# A nanobody against a Clp protease subunit

## The starting interface

The starting design is a 123-residue nanobody (VHH) that sits against helices of the ATP-dependent Clp protease proteolytic subunit from Polynucleobacter. All structures and changes in binding here come from computation, not measurement.

Target: MRVSGQIDEDLDNKFNELLSIFEKKNCRKISLYLNSYGGQLFYGVKIGETVRKKNIETFMTDNCDSACGYIFIGGIKRNIKKYRTMGFHQTSVDDGRCITKKTSVDLIDRKIIEFGNSYVRMMLGDKSSKKWISYEDMTNCNNMLHVSSSELLKDGIVDNVFD

Starting design: QVQLQESGGGLVQAGGSLRLSCAASGQTDSIRATGWFRQAPGKEREFVALISSFLNSTYYADSVQGRFTISRDNAETTVYLQMNSLKPEDTAVYYCAASRWWFANSADEYDYWGQGTQVTVSS

Co-folded model of the target and the binder:
Amino acid sequence: MRVSGQIDEDLDNKFNELLSIFEKKNCRKISLYLNSYGGQLFYGVKIGETVRKKNIETFMTDNCDSACGYIFIGGIKRNIKKYRTMGFHQTSVDDGRCITKKTSVDLIDRKIIEFGNSYVRMMLGDKSSKKWISYEDMTNCNNMLHVSSSELLKDGIVDNVFD
Amino acid sequence: QVQLQESGGGLVQAGGSLRLSCAASGQTDSIRATGWFRQAPGKEREFVALISSFLNSTYYADSVQGRFTISRDNAETTVYLQMNSLKPEDTAVYYCAASRWWFANSADEYDYWGQGTQVTVSS
């Protein structure tokens, strides 16, 4: 099962439609291959929660940055191809504007960040989620921090590195 | 452990309104969604509505959209279902349920259940 492109409501609808087809075919194991530069955090969390509920394994063989990472960590087992990186940056608002912690006075923006952090803690546990959040805090939304597969494995963000 | 207690059920004429309450107690910090389900005699339990702690987003079954409103008391862990324009087909036992998931729309995704409250809508 492959998911690519902008993470939004349309992708969420397509994901659930595909998942329904795979479940009708009585597939015992579903693997999710991700290729996305990100999108809306809300749909990243919504899809990622479904991934966890359905015991789906996630694979990074291509790009998986920003909100895509939120889908990825929903995987019951999280696999990254050797030499790939995951990109992190601070959350941007739903209108595409770049915000920073200093520029955001909107309570909605702060609540979105808080719920994103709560999701990360649920999926990764306390230790690994602190690493995730620290990576997001090291950047702004105009610059992306790329973290290697070996560091992600050491952090417990990824379970397996494969060739 | 979480305990859920429904209240506010009863008998009402068609076109009327009722407000159900669901009070949660115990270890409620793990609850991420609270929902309402209903079961009419001889039918399976069906989803009615949920409110998620993720931005307090709400979701409704098509059969109640526009007539029912789910809400939460910010000061307490009480969730309400306001039911307007009630129809005889809304007659059922209504169950409050709580989930560890933010977006739970099926009964098997709910970890805790109340005992139910009867709602009867007469024609």

Numbering is sequential along each chain, not by an antibody scheme. In CDR2, Phe54 and Leu55 cover target Phe42, Val45, Lys111, Ile112 and Phe115. In CDR3, Trp101, Trp102 and Phe103 gather around target Glu49, with backbone hydrogen bonds to it and to target Lys53. Binder Glu109 forms a salt bridge with that lysine.

Each mutant is built on and compared with the parent, the best design so far.

## CDR2 and the loop around target Glu49 and Lys53

Ser53Val with Trp101Glu: a far worse predicted binder. In the parent, Ser53 only grazes target Phe115, while Trp101 lies against target Glu49, Arg52, Lys53 and Met122. The mutant cannot be placed reliably. Trading a broad ring for a negative charge beside Glu49 is a plausible cause, though the mutations are not separated.

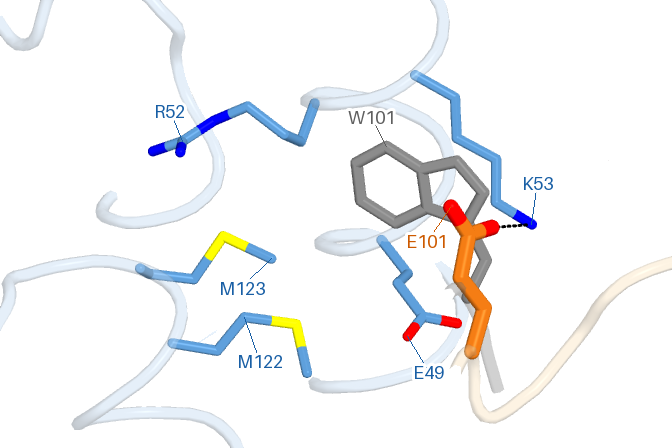
Trp101Glu near target Glu49, Arg52, Lys53 and Met122, with the old side chain gray, the new one orange and target residues blue. Each close-up shows one of several predicted models, with close polar atoms joined by dashes; a bond that most other predictions lack is treated as absent in the text.

Carrying Ser53Thr and Asn56Gly, the binder roughly matches the parent in predicted binding. Position 53 still just brushes target Phe115, and position 56 has no lasting contact either way. Neither mutation is kept.

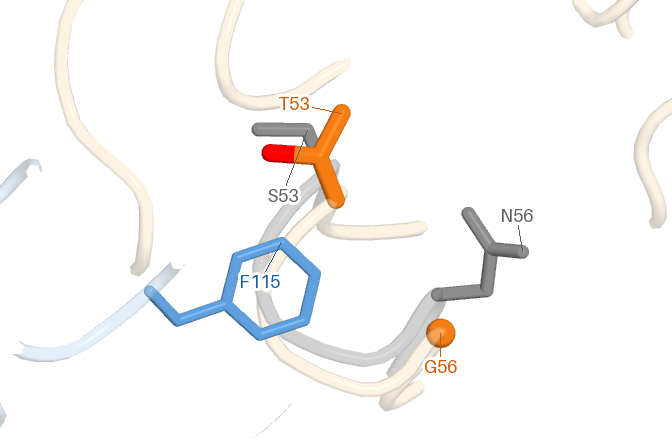
Ser53Thr and Asn56Gly with target Phe115.

For predicted binding, Ser52Arg is beneficial, and this mutant becomes the parent. Neither residue touches the target steadily, but binder Arg32 gains a hydrogen bond to target Ser118, and binder Phe103 reaches target Val45. The benefit may therefore be indirect, through loop positioning.

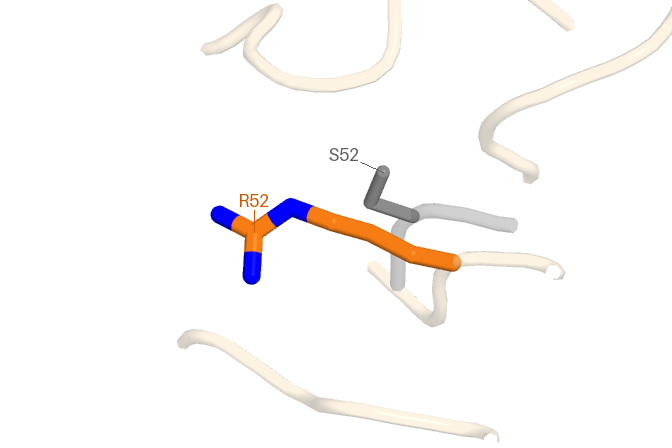
Ser52Arg, with no target residue near enough to draw.

Arg32Ile with Phe103Ile: a much poorer binder in the prediction, with no dependable pose. The parent's Arg32 bonds to target Ser118 and leans on Met122, while its Phe103 rests on target Phe42, Val45 and Lys46. Isoleucine offers neither a polar tip nor a flat ring, so either loss could be responsible.

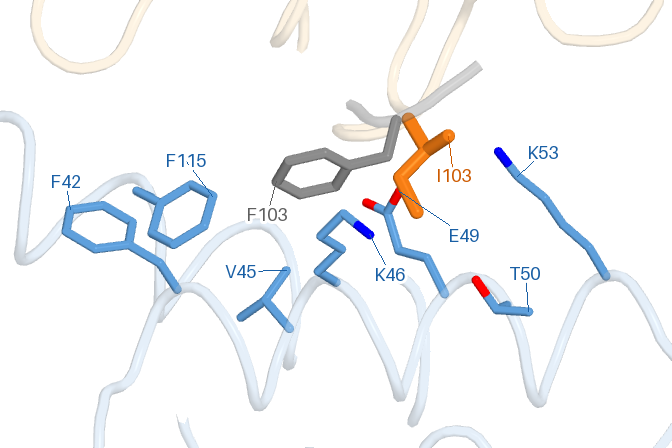
Phe103Ile among target Phe42, Val45, Lys46 and Glu49.

With Ser53Thr and Glu109Asp, the modelled interaction is about as strong as that of the parent, which stays. The shorter Asp109 preserves the salt bridge to target Lys53, suggesting that charge matters more than length here. Thr53 merely skims target Lys111.

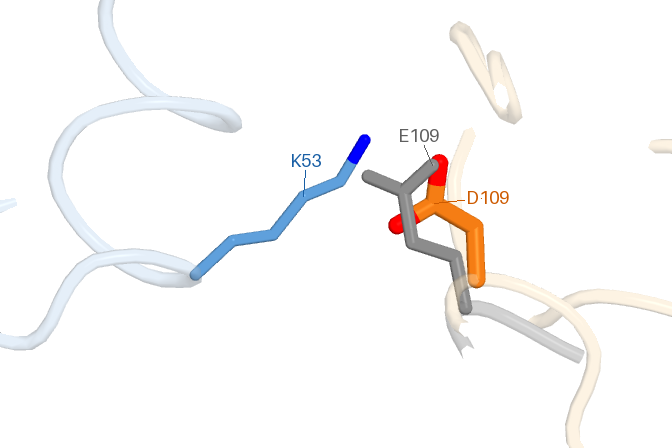
Glu109Asp beside target Lys53.

## The CDR3 aromatics and their neighbours

As far as computed binding goes, Trp102Phe with Asn105Glu is beneficial, and both are carried forward. Phe102 keeps the backbone bond to target Glu49 and the packing against Glu49 and Phe115, and adds Ser118. Position 105 stays without steady contact. Elsewhere, binder Arg32 bonds to the backbone of target Ser118, and binder Glu76 pairs with target Lys111. The smaller ring may settle better, but neither mutation can be credited alone.

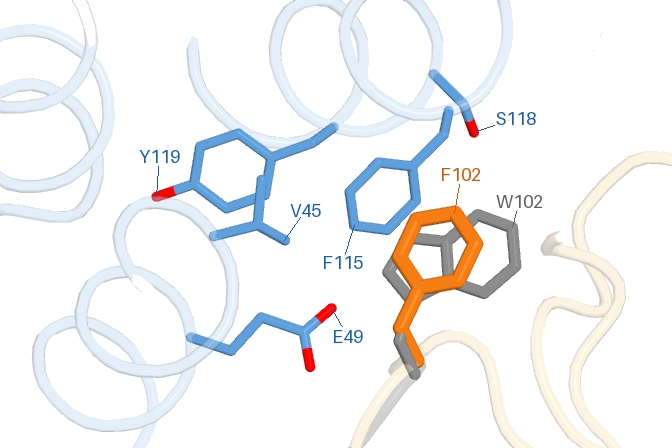
Trp102Phe near target Glu49, Phe115 and Ser118.

Phe103Met: a worse predicted binder. Methionine retains the backbone bonds and touches target Phe42 and Lys46, but loses Val45, while binder Phe54 leaves target Ile112. A flexible chain probably fills this hydrophobic spot less well than a ring.

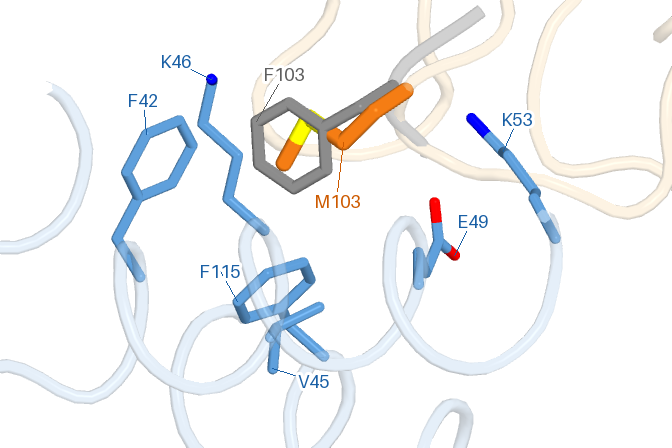
Phe103Met against target Phe42, Val45 and Lys46.

Carrying Trp101His, the binder is expected to hold the target far more weakly than the parent does. Tryptophan spans target Glu49, Arg52, Lys53, Met122 and Met123, whereas histidine meets only Glu49. The smaller, more polar ring appears unable to bridge the helices.

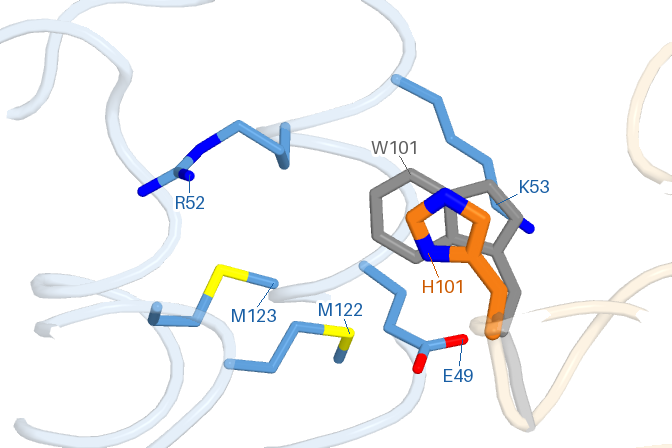
Trp101His with target Glu49, Arg52, Lys53, Met122 and Met123.

For modelled binding, Leu55Phe with Phe102Pro is severely detrimental, leaving no trustworthy pose. The parent's Leu55 touches target Ile108 and Lys111, and its Phe102 backbone bonds to target Glu49. Proline has no amide hydrogen to donate and may break that bond, though added bulk at 55 could contribute.

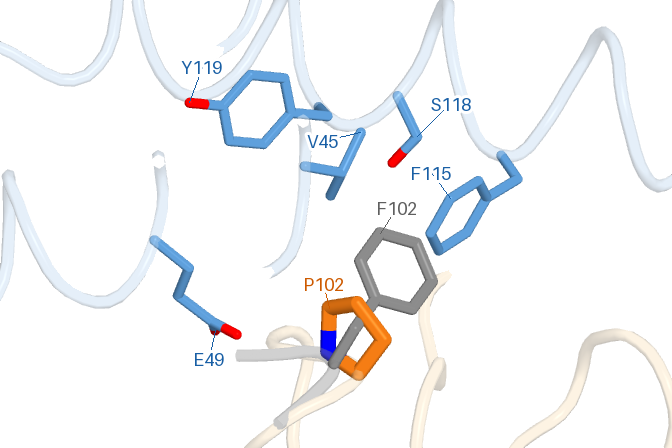
Phe102Pro near target Glu49, Phe115 and Ser118.

## The target helix around Phe115 and Ser118

Arg32Leu: a far worse binder, as computed. Arginine bonds to both the side chain and backbone of target Ser118 and lies against Met122, while leucine hardly reaches Ser118. CDR2 contacts also rearrange, which suggests that this polar anchor in CDR1 helps orient the nanobody.

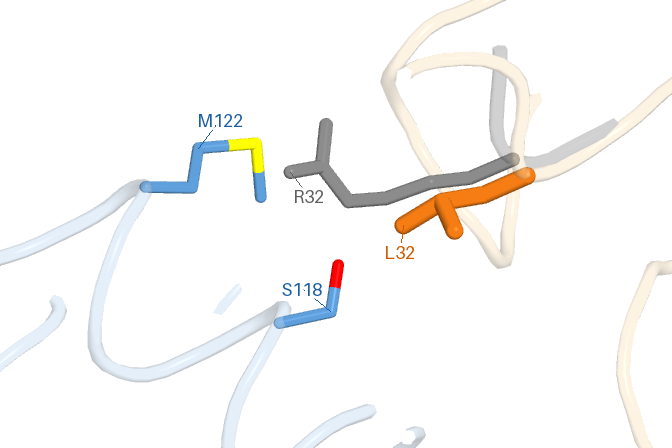
Arg32Leu beside target Ser118 and Met122.

With Phe54Val and Phe102Thr, the predicted interaction is weaker than the parent's. Val54 keeps target Phe115 but exchanges Phe42 and Ile112 for Glu114. Thr102 adds a hydrogen bond to target Glu49 but gives up the ring's packing, and binder Glu76 loses its salt bridge. The new bond apparently cannot repay the combined losses.

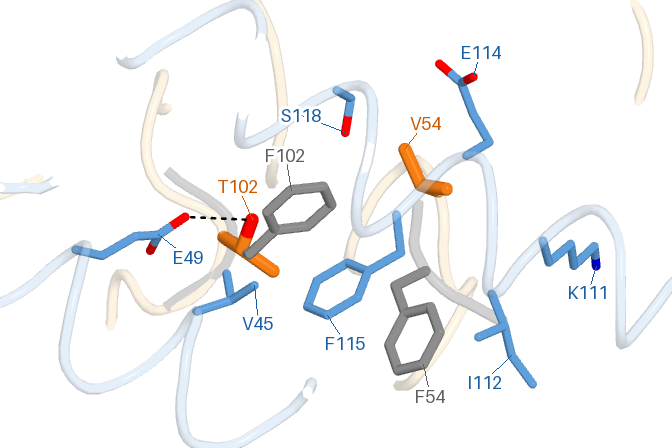
Phe102Thr and Phe54Val with target Glu49, Glu114, Phe115 and Ser118.

In terms of expected binding, Phe103Pro is highly detrimental, and no convincing complex emerges. The parent's Phe103 combines ring packing with backbone bonds to target Glu49 and Lys53. Proline removes the ring and restricts the backbone, probably disturbing both roles.

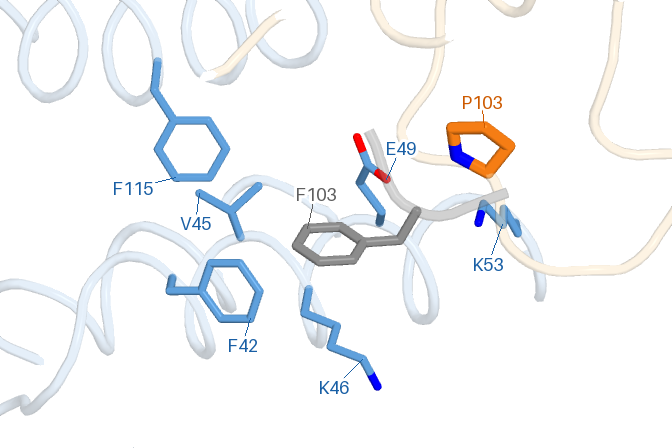
Phe103Pro laid onto the parent's pose, near target Phe42, Glu49 and Lys53.

Phe54Ile: a better predicted binder, and the new parent. Ile54 stays on target Phe115 and moves from Phe42 and Ile112 to Lys111 and Glu114. Binder Leu55 picks up target Phe42 and Phe115, and binder Phe103 also reaches Phe115. The smaller, branched side chain may let its neighbours close in, outweighing the loss of binder Glu76's salt bridge and of Phe102's packing against target Glu49.

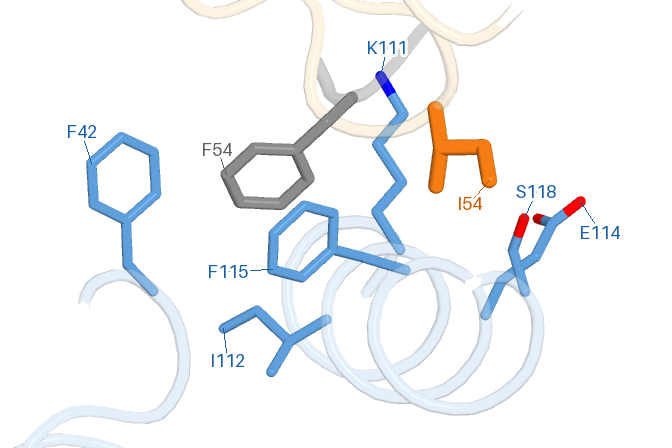
Phe54Ile among target Phe42, Lys111, Glu114 and Phe115.

Carrying Phe102Tyr, the binder is predicted to bind about as well as the parent, which is retained. Tyrosine hydrogen-bonds to target Ser118, but no longer rests against Tyr119. Binder Leu55 also loses target Phe42, and binder Phe103 loses target Phe115, so the gain and losses may cancel.

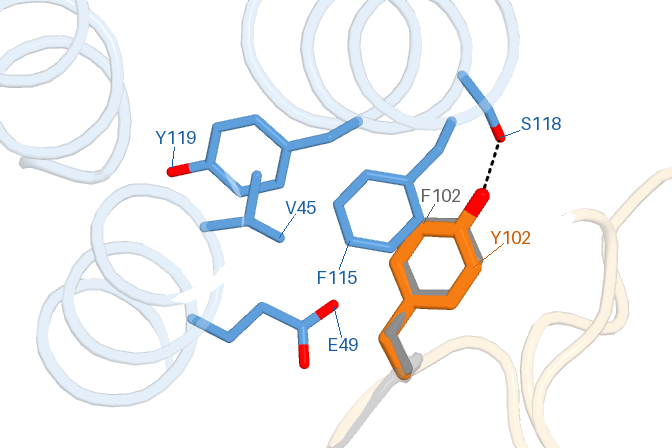
Phe102Tyr near target Phe115, Ser118 and Tyr119.

## The patches at target Met122 and Phe42

For computed binding, Trp101Leu is detrimental. Leucine holds on to target Glu49, Lys53 and Met122 but misses target Arg52. Hydrophobicity seems to replace only part of what the broad indole provides.

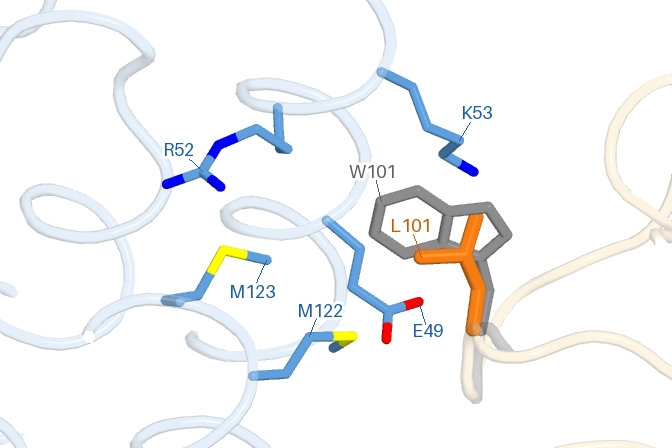
Trp101Leu with target Glu49, Arg52, Lys53 and Met122.

Arg52Tyr in the binder: a much worse predicted fit for the target. The arginine only grazes target Phe42, tyrosine makes no stable contact, and binder Phe102 regains packing against target Glu49. These contacts do not explain the drop.

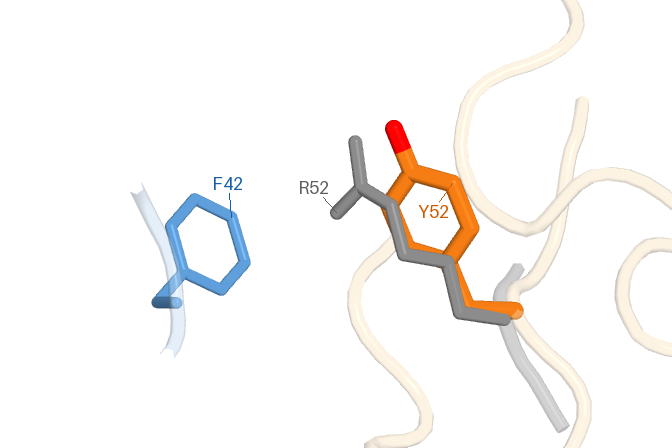
Binder Arg52Tyr with target Phe42.

With Trp101His on the current parent, the modelled interaction is far weaker. Histidine touches target Glu49 and Lys53 but loses Arg52 and Met122. As on the earlier parent, a short reach is the likely problem.

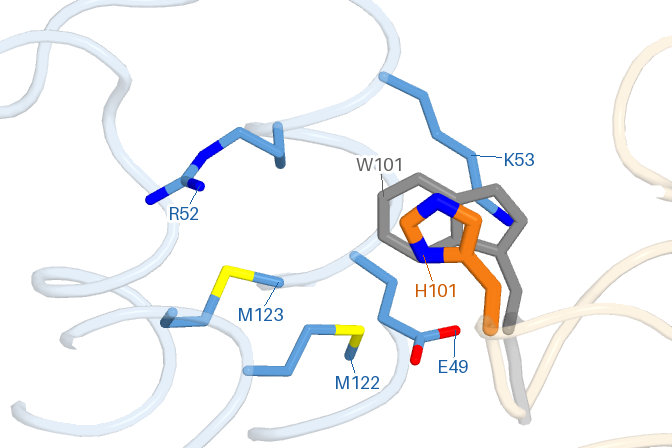
Trp101His beside target Glu49, Arg52, Lys53 and Met122.

As far as predicted binding goes, Leu55Phe alone is detrimental. The ring keeps target Lys111 and Phe115 but loses Phe42 and Ile112, suggesting that leucine's branched shape suits this patch better than extra bulk.

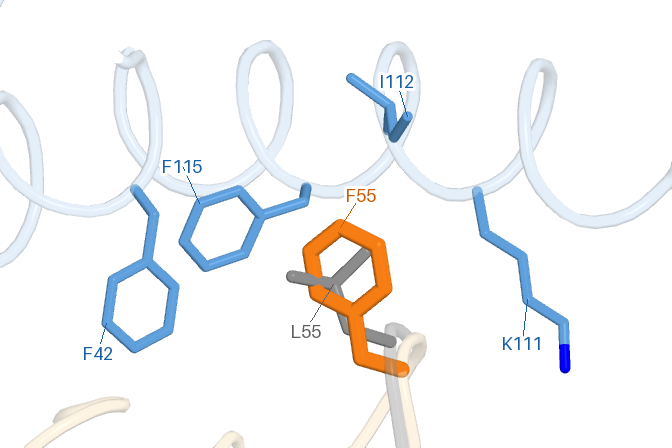
Leu55Phe among target Phe42, Lys111, Ile112 and Phe115.

## The whole interface

The best design carries Ser52Arg, Phe54Ile, Trp102Phe and Asn105Glu. It is predicted to bind far better than the start, with a confidently modelled interface.

Final design: QVQLQESGGGLVQAGGSLRLSCAASGQTDSIRATGWFRQAPGKEREFVALIRSILNSTYYADSVQGRFTISRDNAETTVYLQMNSLKPEDTAVYYCAASRWFFAESADEYDYWGQGTQVTVSS

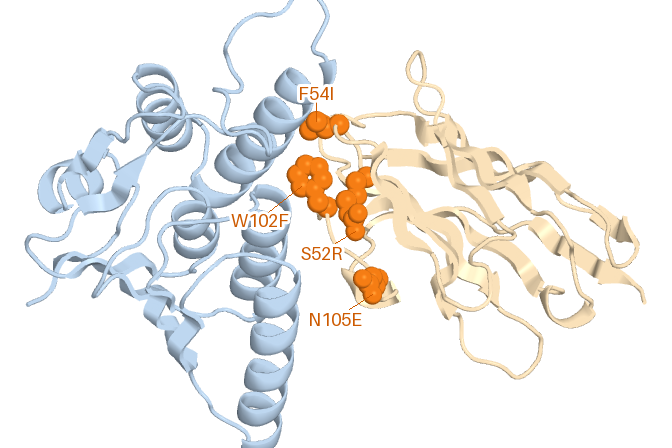
The final complex, with the target pale blue, the binder pale orange and side chains that differ from the start as orange spheres.

The predictions favor an aromatic CDR3: tryptophan at 101 spanning target Glu49 to Met122, phenylalanine or tyrosine at 102, and phenylalanine at 103, with the backbone free to bond to target Glu49 and Lys53. Around target Phe115, they prefer the binder's branched Ile54 and Leu55 to rings. They also favor Arg32 reaching target Ser118, and arginine at binder position 52 despite its scant contact. Either acidic residue at 109 can pair with target Lys53.

The predictions argue against smaller side chains at 101, nonaromatic ones at 103, leucine at 32, tyrosine at 52, and proline where the CDR3 backbone bonds to the target.